# Nanobody design against an alphaproteobacterial UPF0033 domain-containing protein

Target sequence: MWNLDLTGLKCPLPTLKARKALNGAPAGKQVRILADDPMAAIDLPHFVAGSKHRLIESGRDGETLWFVIEAGGPPAPIDCPFDAVS

Starting nanobody (VHH), numbered sequentially like the target: QVQLVESGGGSVQAGGSLRLSCAASGYLSDFIAVGWFRQAPGKEREGVAALILFDGMRYYADSVKGRFTVSLDNAKNTVYLQMNSLKPEDTALYYCAASDDYGGDLFNPELYQYWGQGTQVTVSA

Predicted structure:
Amino acid sequence: MWNLDLTGLKCPLPTLKARKALNGAPAGKQVRILADDPMAAIDLPHFVAGSKHRLIESGRDGETLWFVIEAGGPPAPIDCPFDAVS
Amino acid sequence: QVQLVESGGGSVQAGGSLRLSCAASGYLSDFIAVGWFRQAPGKEREGVAALILFDGMRYYADSVKGRFTVSLDNAKNTVYLQMNSLKPEDTALYYCAASDDYGGDLFNPELYQYWGQGTQVTVSA
């Protein structure tokens, strides 16, 4: 499991760093993310919902938001109907 | 289990240069961060440089800024520490470390779960 403590960072940095980490993680890697920017409660689930990543759980501990996300793997290098470029 | 192996240490005169290497037995892409630490006799281990693998950001201790450069060679699965303008106070055992964690103080040794055995650097006046 990777642990990203993004507390103390303000929009857009928590979402940008979380996106880079999730997209760089091997498929199946679980990533725990901490953030205290309230915009992360909206932005991070929206990013994950439009991605290959899967939100496993989330919550709040005081002002700290936490997320556990399973990485879906790096972005596909080539898109195609079967195995070709889109 | 991932193993880290440092190399490139040695003896050099003040003003000289050395390049340390940190080779991993597993993929470096399995980690968030790679750090270089050093420990001189009778002193606590201190962070020297850190590389964040997912965004390429590099961090340096104030005592080495402008003299040391950390870099990554993805093809060789190796992280380097280029040490220029070496001083006698740079004499230490240098460690490579890797972490699954990001945030807080990147020079805190407790952030790092995986450690090499170290390579000695000796800088004579």
């Amino acid at each position: 499991m990777w642990n990203l403590d993004l507390t103390g960072l303000k929009c857009p940095l928590p979402t940008l760093k979380a996106r880079k980490a999730l997209n760089g993680a091997p498929a199946g890697k679980q990533v725990r993310i901490l953030a205290d920017d309230p915009m992360a409660a909206i932005d991070l689930p929206h990013f994950v919902a439009g991605s290959k990543h899967r939100l496993i759980e989330s919550g709040r501990d005081g002002e700290t938001l936490w997320f556990v996300i399973e990485a879906g793997g790096p972005p596909a290098p080539i898109d195609c109907p079967f195995d070709a470029v889109s | 289990q991932v193993q880290l192996v440092e190399s490139g240490g040695g003896s050099v005169q003040a003003g000289g240069s050395l390049r340390l290497s940190c080779a991993a037995s597993g993929y470096l892409s399995d980690f968030i961060a790679v750090g270089w630490f050093r420990q001189a006799p009778g002193k606590e281990r201190e962070g020297v440089a850190a590389l964040i693998l997912f965004d390429g950001m590099r961090y340096y201790a104030d005592s080495v800024k402008g003299r040391f450069t950390v870099s990554l060679d993805n093809a060789k699965n190796t992280v380097y520490l280029q040490m220029n303008s070496l001083k006698p106070e740079d004499t230490a055992l240098y460690y490579c470390a890797a972490s699954d964690d990001y945030g807080g103080d990147l020079f805190n040794p407790e952030l790092y779960q995986y450690w090499g055995q170290g390579t000695q650097v000796t800088v004579s006046a």

The site spans the target's N-terminal strand, the loop after it and a helix bearing K17, K20 and A21. The nanobody's CDR3 pairs with the strand, CDR1 lies against target W2 and L4, and CDR2 meets the helix. All structures and binding effects here are computed, not measured. The starting design is the first lead.

## 1. F31E/D101E

This mutant is computed to be strongly unfavorable. In the current lead, CDR1's F31 grazes target W2 and CDR3's D101 hydrogen-bonds to target N3. The mutant has no reliable pose, so either the lost aromatic ring or the longer acid could be responsible.

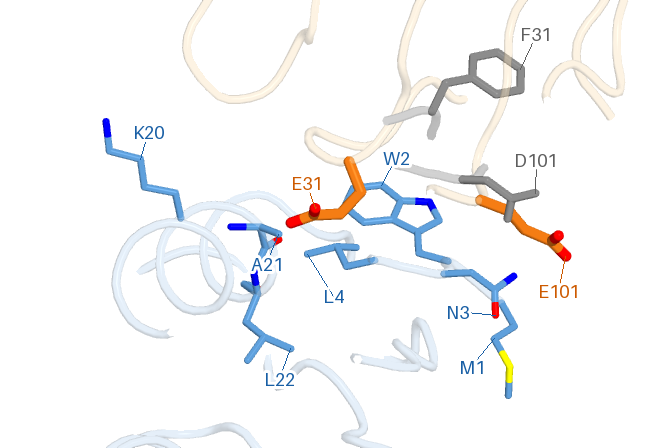
F31E/D101E overlaid on the lead's pose near target W2, N3 and L4, with old side chains gray, new ones orange and target residues blue. The close-ups each come from a single predicted structure, whose polar contacts are dashed; a bond that most other predictions lack is treated as absent in the text.

## 2. S29K/Y102N

The pair is computed to be very unfavorable, and the model cannot place the binder with confidence. CDR1's S29 only skims the target. CDR3's Y102, however, pairs its backbone with target N3 and D5, rests against L4, L6 and K17, and hydrogen-bonds to K17. Asparagine is probably too small and polar to replace that ring.

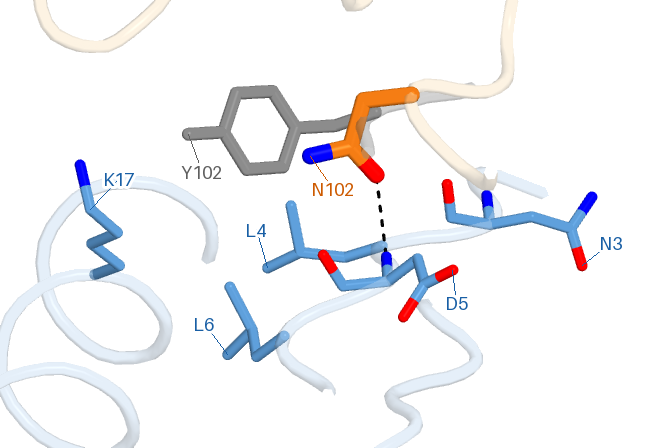
Y102N among target N3, L4, D5, L6 and K17.

## 3. S29W/I32Q/D100I

Together these mutations are computed to be highly unfavorable, leaving no dependable pose. CDR1's I32 covers target W2 and L4, a hydrophobic patch that glutamine may suit poorly. The bulk added at peripheral position 29 could also matter, as could replacing CDR3's D100, which lies against target W2 and pairs with N3.

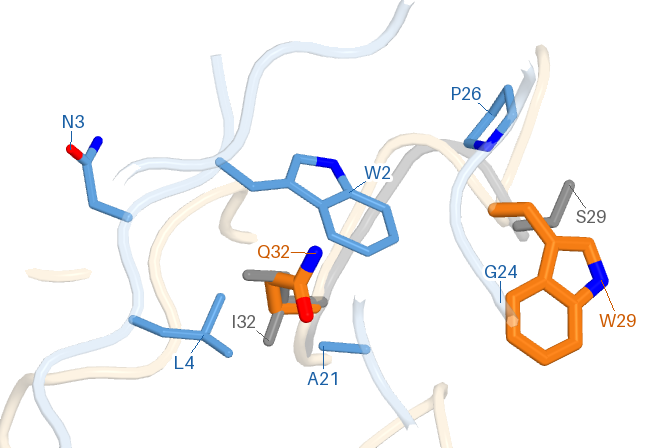
S29W/I32Q overlaid on the lead's pose near target W2, L4 and P26.

## 4. F54I/G103D

The computed effect is sharply unfavorable, and the binding geometry becomes uncertain. CDR2's F54 lies across target K17, K20 and A21, where branched isoleucine may fit less well than a flat ring. G103D also restricts the CDR3 backbone and puts an acid near target D5, which could repel it.

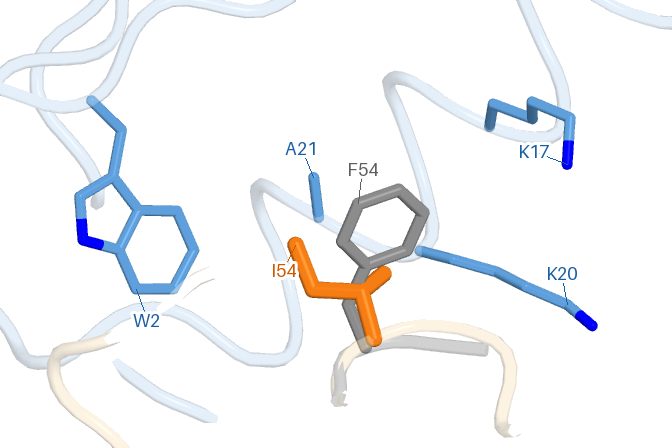
F54I overlaid on the lead's pose beside target K17, K20 and A21.

## 5. F54Y/D101R

This combination is computed to be about neutral, so the current lead stays. Y54 keeps target K20 and A21, trading K17 for W2 and G24, while R101 only brushes target N3. Binder D30 gains a salt bridge to target K29 as binder D55 loses one to K17. Binder I32 also leaves target L4, and D100 leaves W2. Gains and losses may offset each other.

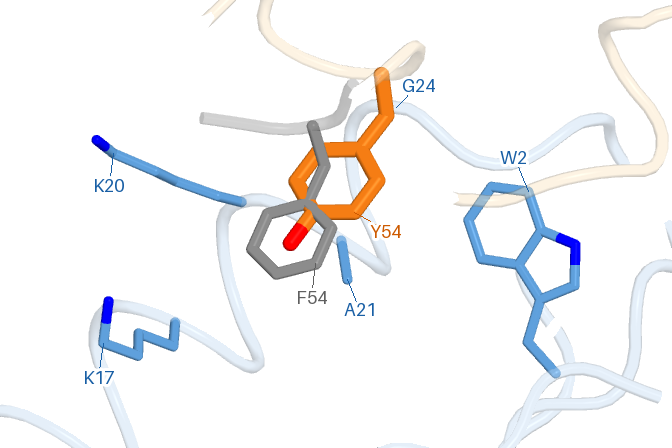
F54Y with target W2, K17, K20, A21 and G24.

## 6. M57E/D101N

The mutant is computed to be favorable and becomes the current lead. CDR2's M57 has no stable contact, whereas E57 forms a salt bridge with target K17. N101 keeps the hydrogen bond to target N3 without the charge. The new ion pair is a plausible cause, though neither mutation is tested alone.

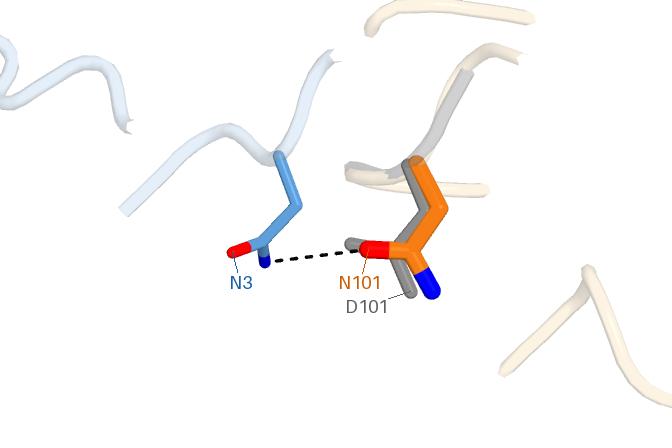
D101N beside target N3.

## 7. D55L/Y102W

These mutations are computed to be strongly unfavorable, with no trustworthy pose. Leucine cannot make CDR2 D55's salt bridge to target K17. Tryptophan stays aromatic but may be too large for the space Y102 fills between target L4, L6 and K17.

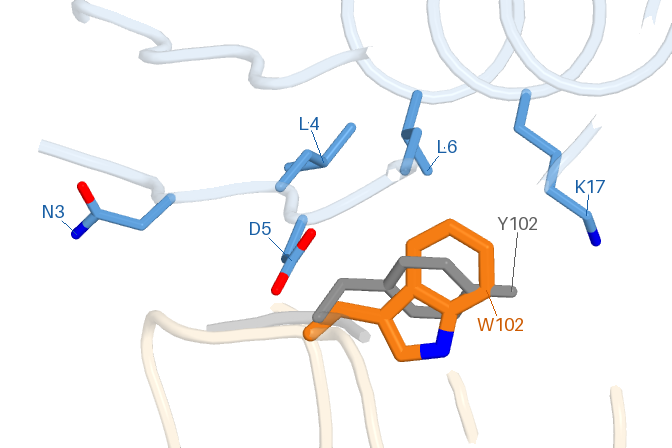
Y102W among target N3, L4, D5, L6 and K17.

## 8. A33G/G104K

A favorable effect is computed, and both mutations join the current lead. CDR1 position 33 has no lasting target contact before or after. In CDR3, lysine reaches where glycine does not, lying against target T7 and hydrogen-bonding to it. This extension onto the target loop may explain the gain, although A33G could help indirectly.

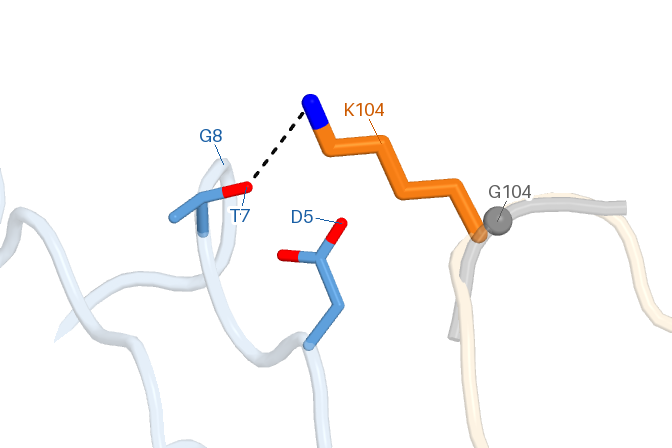
G104K near target D5, T7 and G8.

## 9. Y102Q/K104R

This mutant is computed to be very unfavorable. Q102 still pairs its backbone with target N3 and D5 but loses the ring's packing against L4, L6 and K17. R104 keeps the contacts with target T7 and adds a hydrogen bond to its backbone. The lost packing is the likelier cause, suggesting that strand pairing alone is not enough.

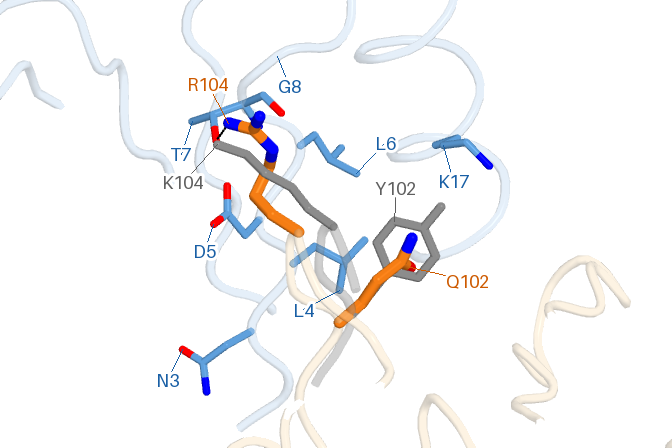
Y102Q/K104R along target N3 to G8, with K17.

## 10. K104R/F107L

Essentially no change is computed, and neither mutation is kept. R104 hydrogen-bonds to target T7 without lysine's packing, and CDR3 position 107 makes no consistent contact with either side chain. Arginine appears tolerated, which points further toward Y102Q as the problem in mutant 9.

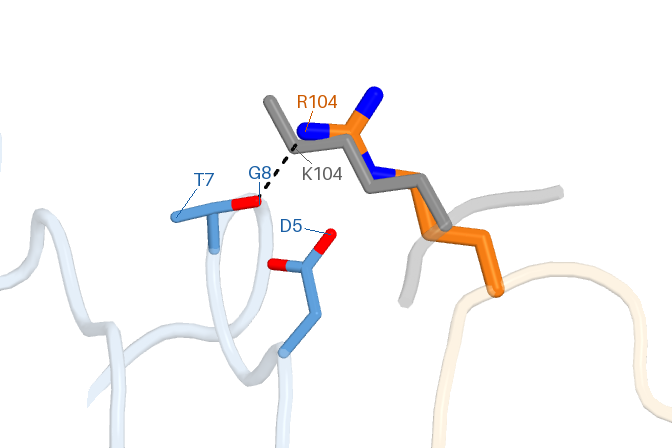
K104R near target D5, T7 and G8.

## 11. F31V/F54P

The result is computed to be highly unfavorable, and no convincing pose emerges. The binder loses both the ring grazing target W2 and the ring resting on target K20 and A21. Proline covers less surface and may also distort CDR2.

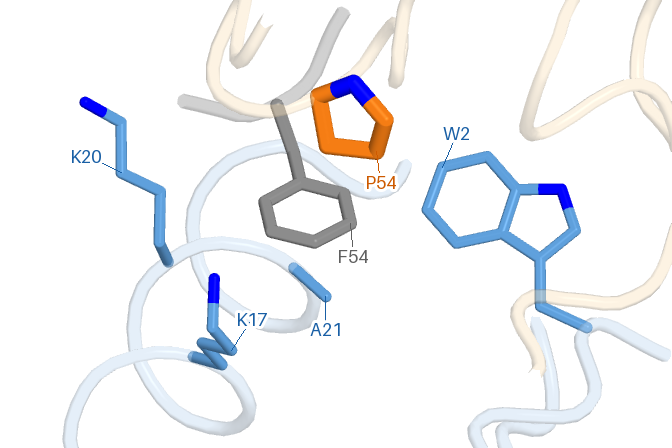
F54P near target W2, K17, K20 and A21.

## 12. F54G/D55E

This CDR2 pair is computed to be strongly unfavorable. G54 gives up target K20 and A21 and only skims G24. E55 keeps the negative charge but lies against target K20 instead of forming the salt bridge to K17. Uncovering the helix probably accounts for much of the loss.

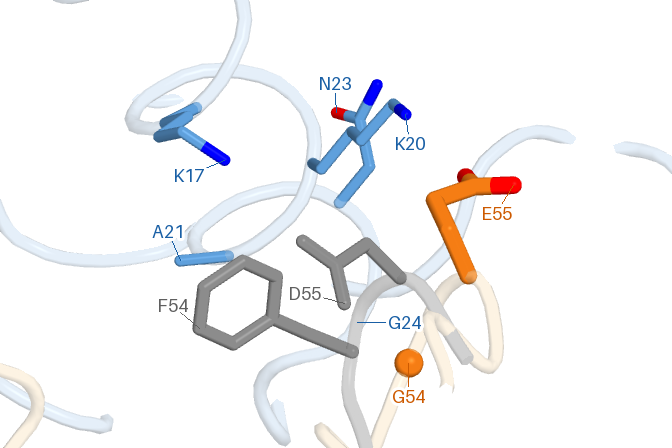
F54G/D55E beside target K17, K20, A21 and G24.

## 13. F31L/D55Y

The computed effect is markedly unfavorable. L31 brushes target W2 as phenylalanine does. Y55 exchanges the salt bridge for a hydrogen bond to target K17's backbone and packing against K17 and K20. Binder F54 gains target W2, while I32 loses L4. The new contacts apparently do not make up for the lost charge, the lost ring at 31 or the altered packing.

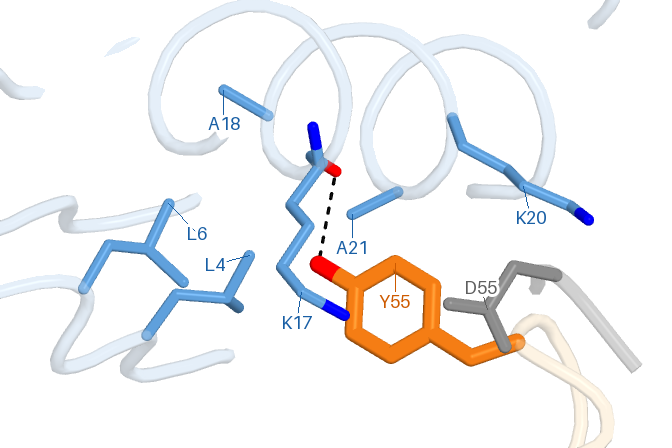
D55Y near target K17, A18, K20 and A21.

## 14. D30N/F31Y/I32V

This CDR1 mutant is computed to be favorable and takes over as the current lead. N30 keeps the backbone hydrogen bond to target W2, and Y31 still only grazes that residue. The smaller V32 holds W2 but releases target L4, which binder F54 now reaches, while binder D100 stops packing against W2. Repacking may help, but the contacts single out no one mutation.

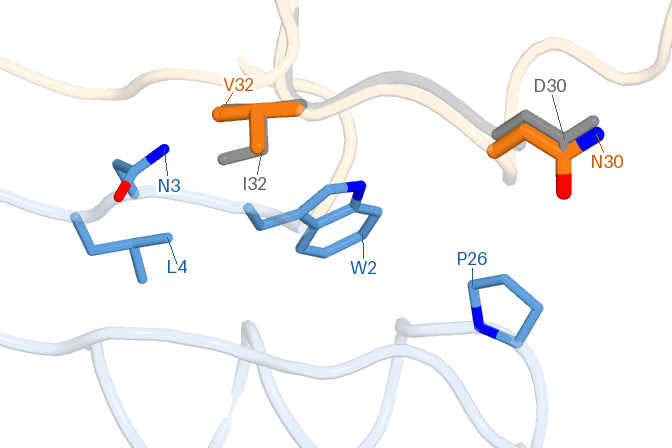
D30N/I32V near target W2, N3, L4 and P26.

## 15. S29M/N30L/Y59Q

The three mutations are computed to be roughly neutral and are not carried forward. M29 remains peripheral, and CDR2's Y59Q removes a faint contact with target K17. L30 adds packing against target P26 and keeps the hydrogen bond to W2, as a backbone interaction allows. Target L4 passes from binder F54 back to V32, and binder D55 gains target K20.

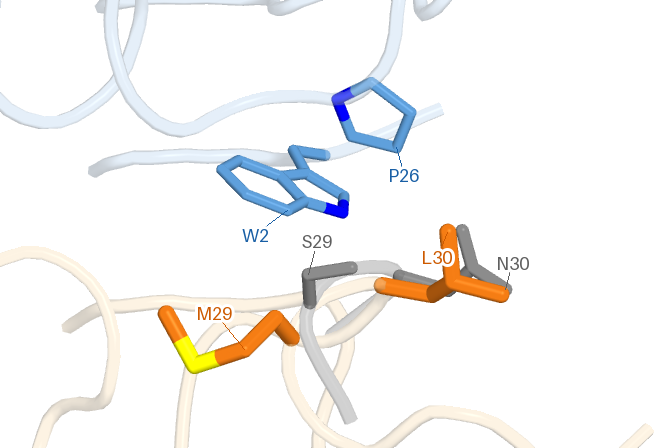
S29M/N30L beside target W2 and P26.

## 16. Y31D/N101T

This pair is computed to be unfavorable. T101 rests against target N3 without asparagine's hydrogen bond, and binder K104 gains packing against target D5. D31 grazes target W2 much as tyrosine does, so any cost there is not evident from the contacts. The ring might instead support CDR1's shape.

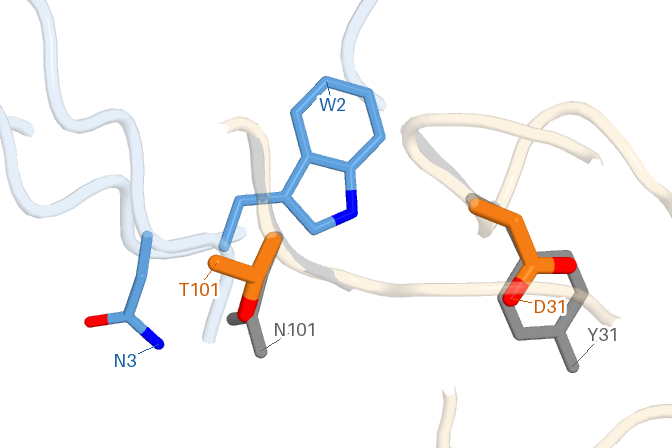
Y31D/N101T near target W2 and N3.

## 17. F54Y/N101G

The mutant is computed to be on a par with the current lead, which stays. Y54 trades target L4 and K17 for W2 and G24, keeping K20 and A21. Binder D55 loses its salt bridge to target K17 and lies against K20. G101 has no hydrogen bond to target N3, suggesting that this bond is dispensable and may not explain mutant 16.

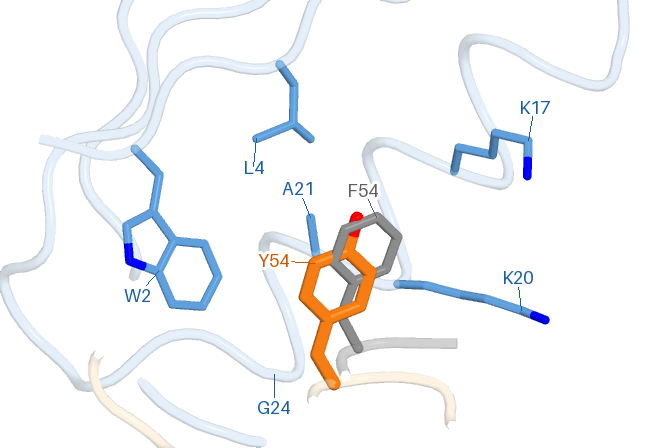
F54Y with target W2, L4, K17, K20, A21 and G24.

## 18. S29L/Y31M/D100K

An unfavorable effect is computed, so the current lead is unchanged. L29 and M31 only brush target W2, and position 29 loses its light contacts with G24 and P26. K100 keeps the backbone pairing with target N3 and adds packing against W2. These contacts do not explain the decline, though position 31 again loses its ring.

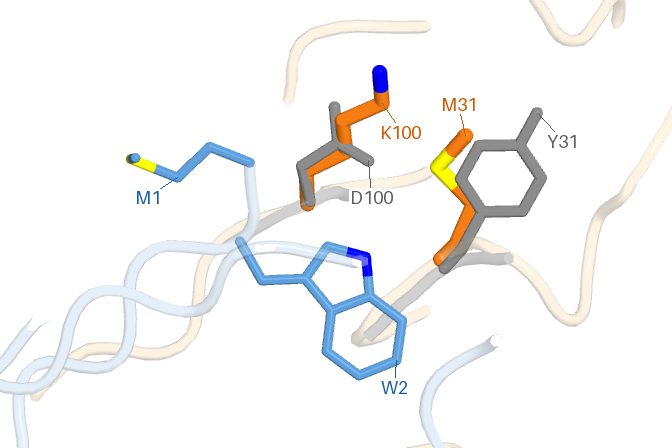
Y31M/D100K near target M1 and W2.

## Final design and target preferences

The best design is mutant 14, which carries D30N/F31Y/I32V/A33G/M57E/D101N/G104K. It has a confidently modelled interface and is predicted to bind far better than the starting design.

Final sequence: QVQLVESGGGSVQAGGSLRLSCAASGYLSNYVGVGWFRQAPGKEREGVAALILFDGERYYADSVKGRFTVSLDNAKNTVYLQMNSLKPEDTALYYCAASDNYGKDLFNPELYQYWGQGTQVTVSA

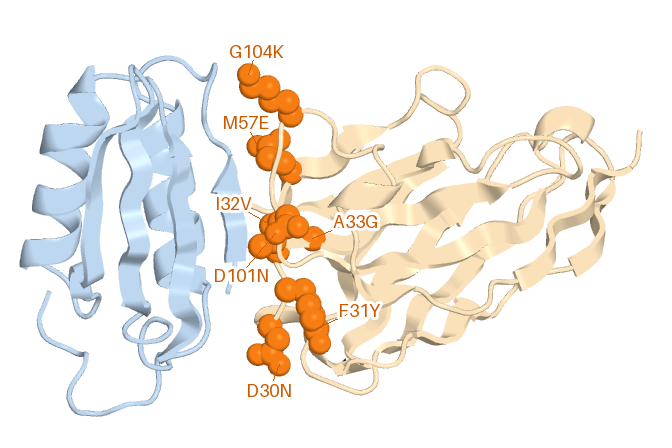
The final complex, with the target pale blue, the binder pale orange and side chains that differ from the start as orange spheres.

The predictions favor a CDR3 that pairs with target N3 and D5 through the backbones of binder residues 100 and 102, with tyrosine at 102 covering target L4, L6 and K17. They also favor an aromatic ring at binder 54, phenylalanine or tyrosine, over target K20 and A21. Around target W2, they favor a backbone hydrogen bond from binder 30 and valine or isoleucine at 32. A long basic side chain at binder 104 reaches target T7.

Acidic CDR2 residues appear to suit target K17, with two caveats: E57's salt bridge is not among the final modelled contacts, and both F54Y mutants lose D55's at no net computed cost. Binder positions 29, 30 and 101 accept some variety.

The predictions argue against replacing binder Y102 or D55, or removing the ring at 54 or 31, even though 31 has little target contact. Every such mutant is computed to be unfavorable, but each carries other mutations, so these preferences remain inferences.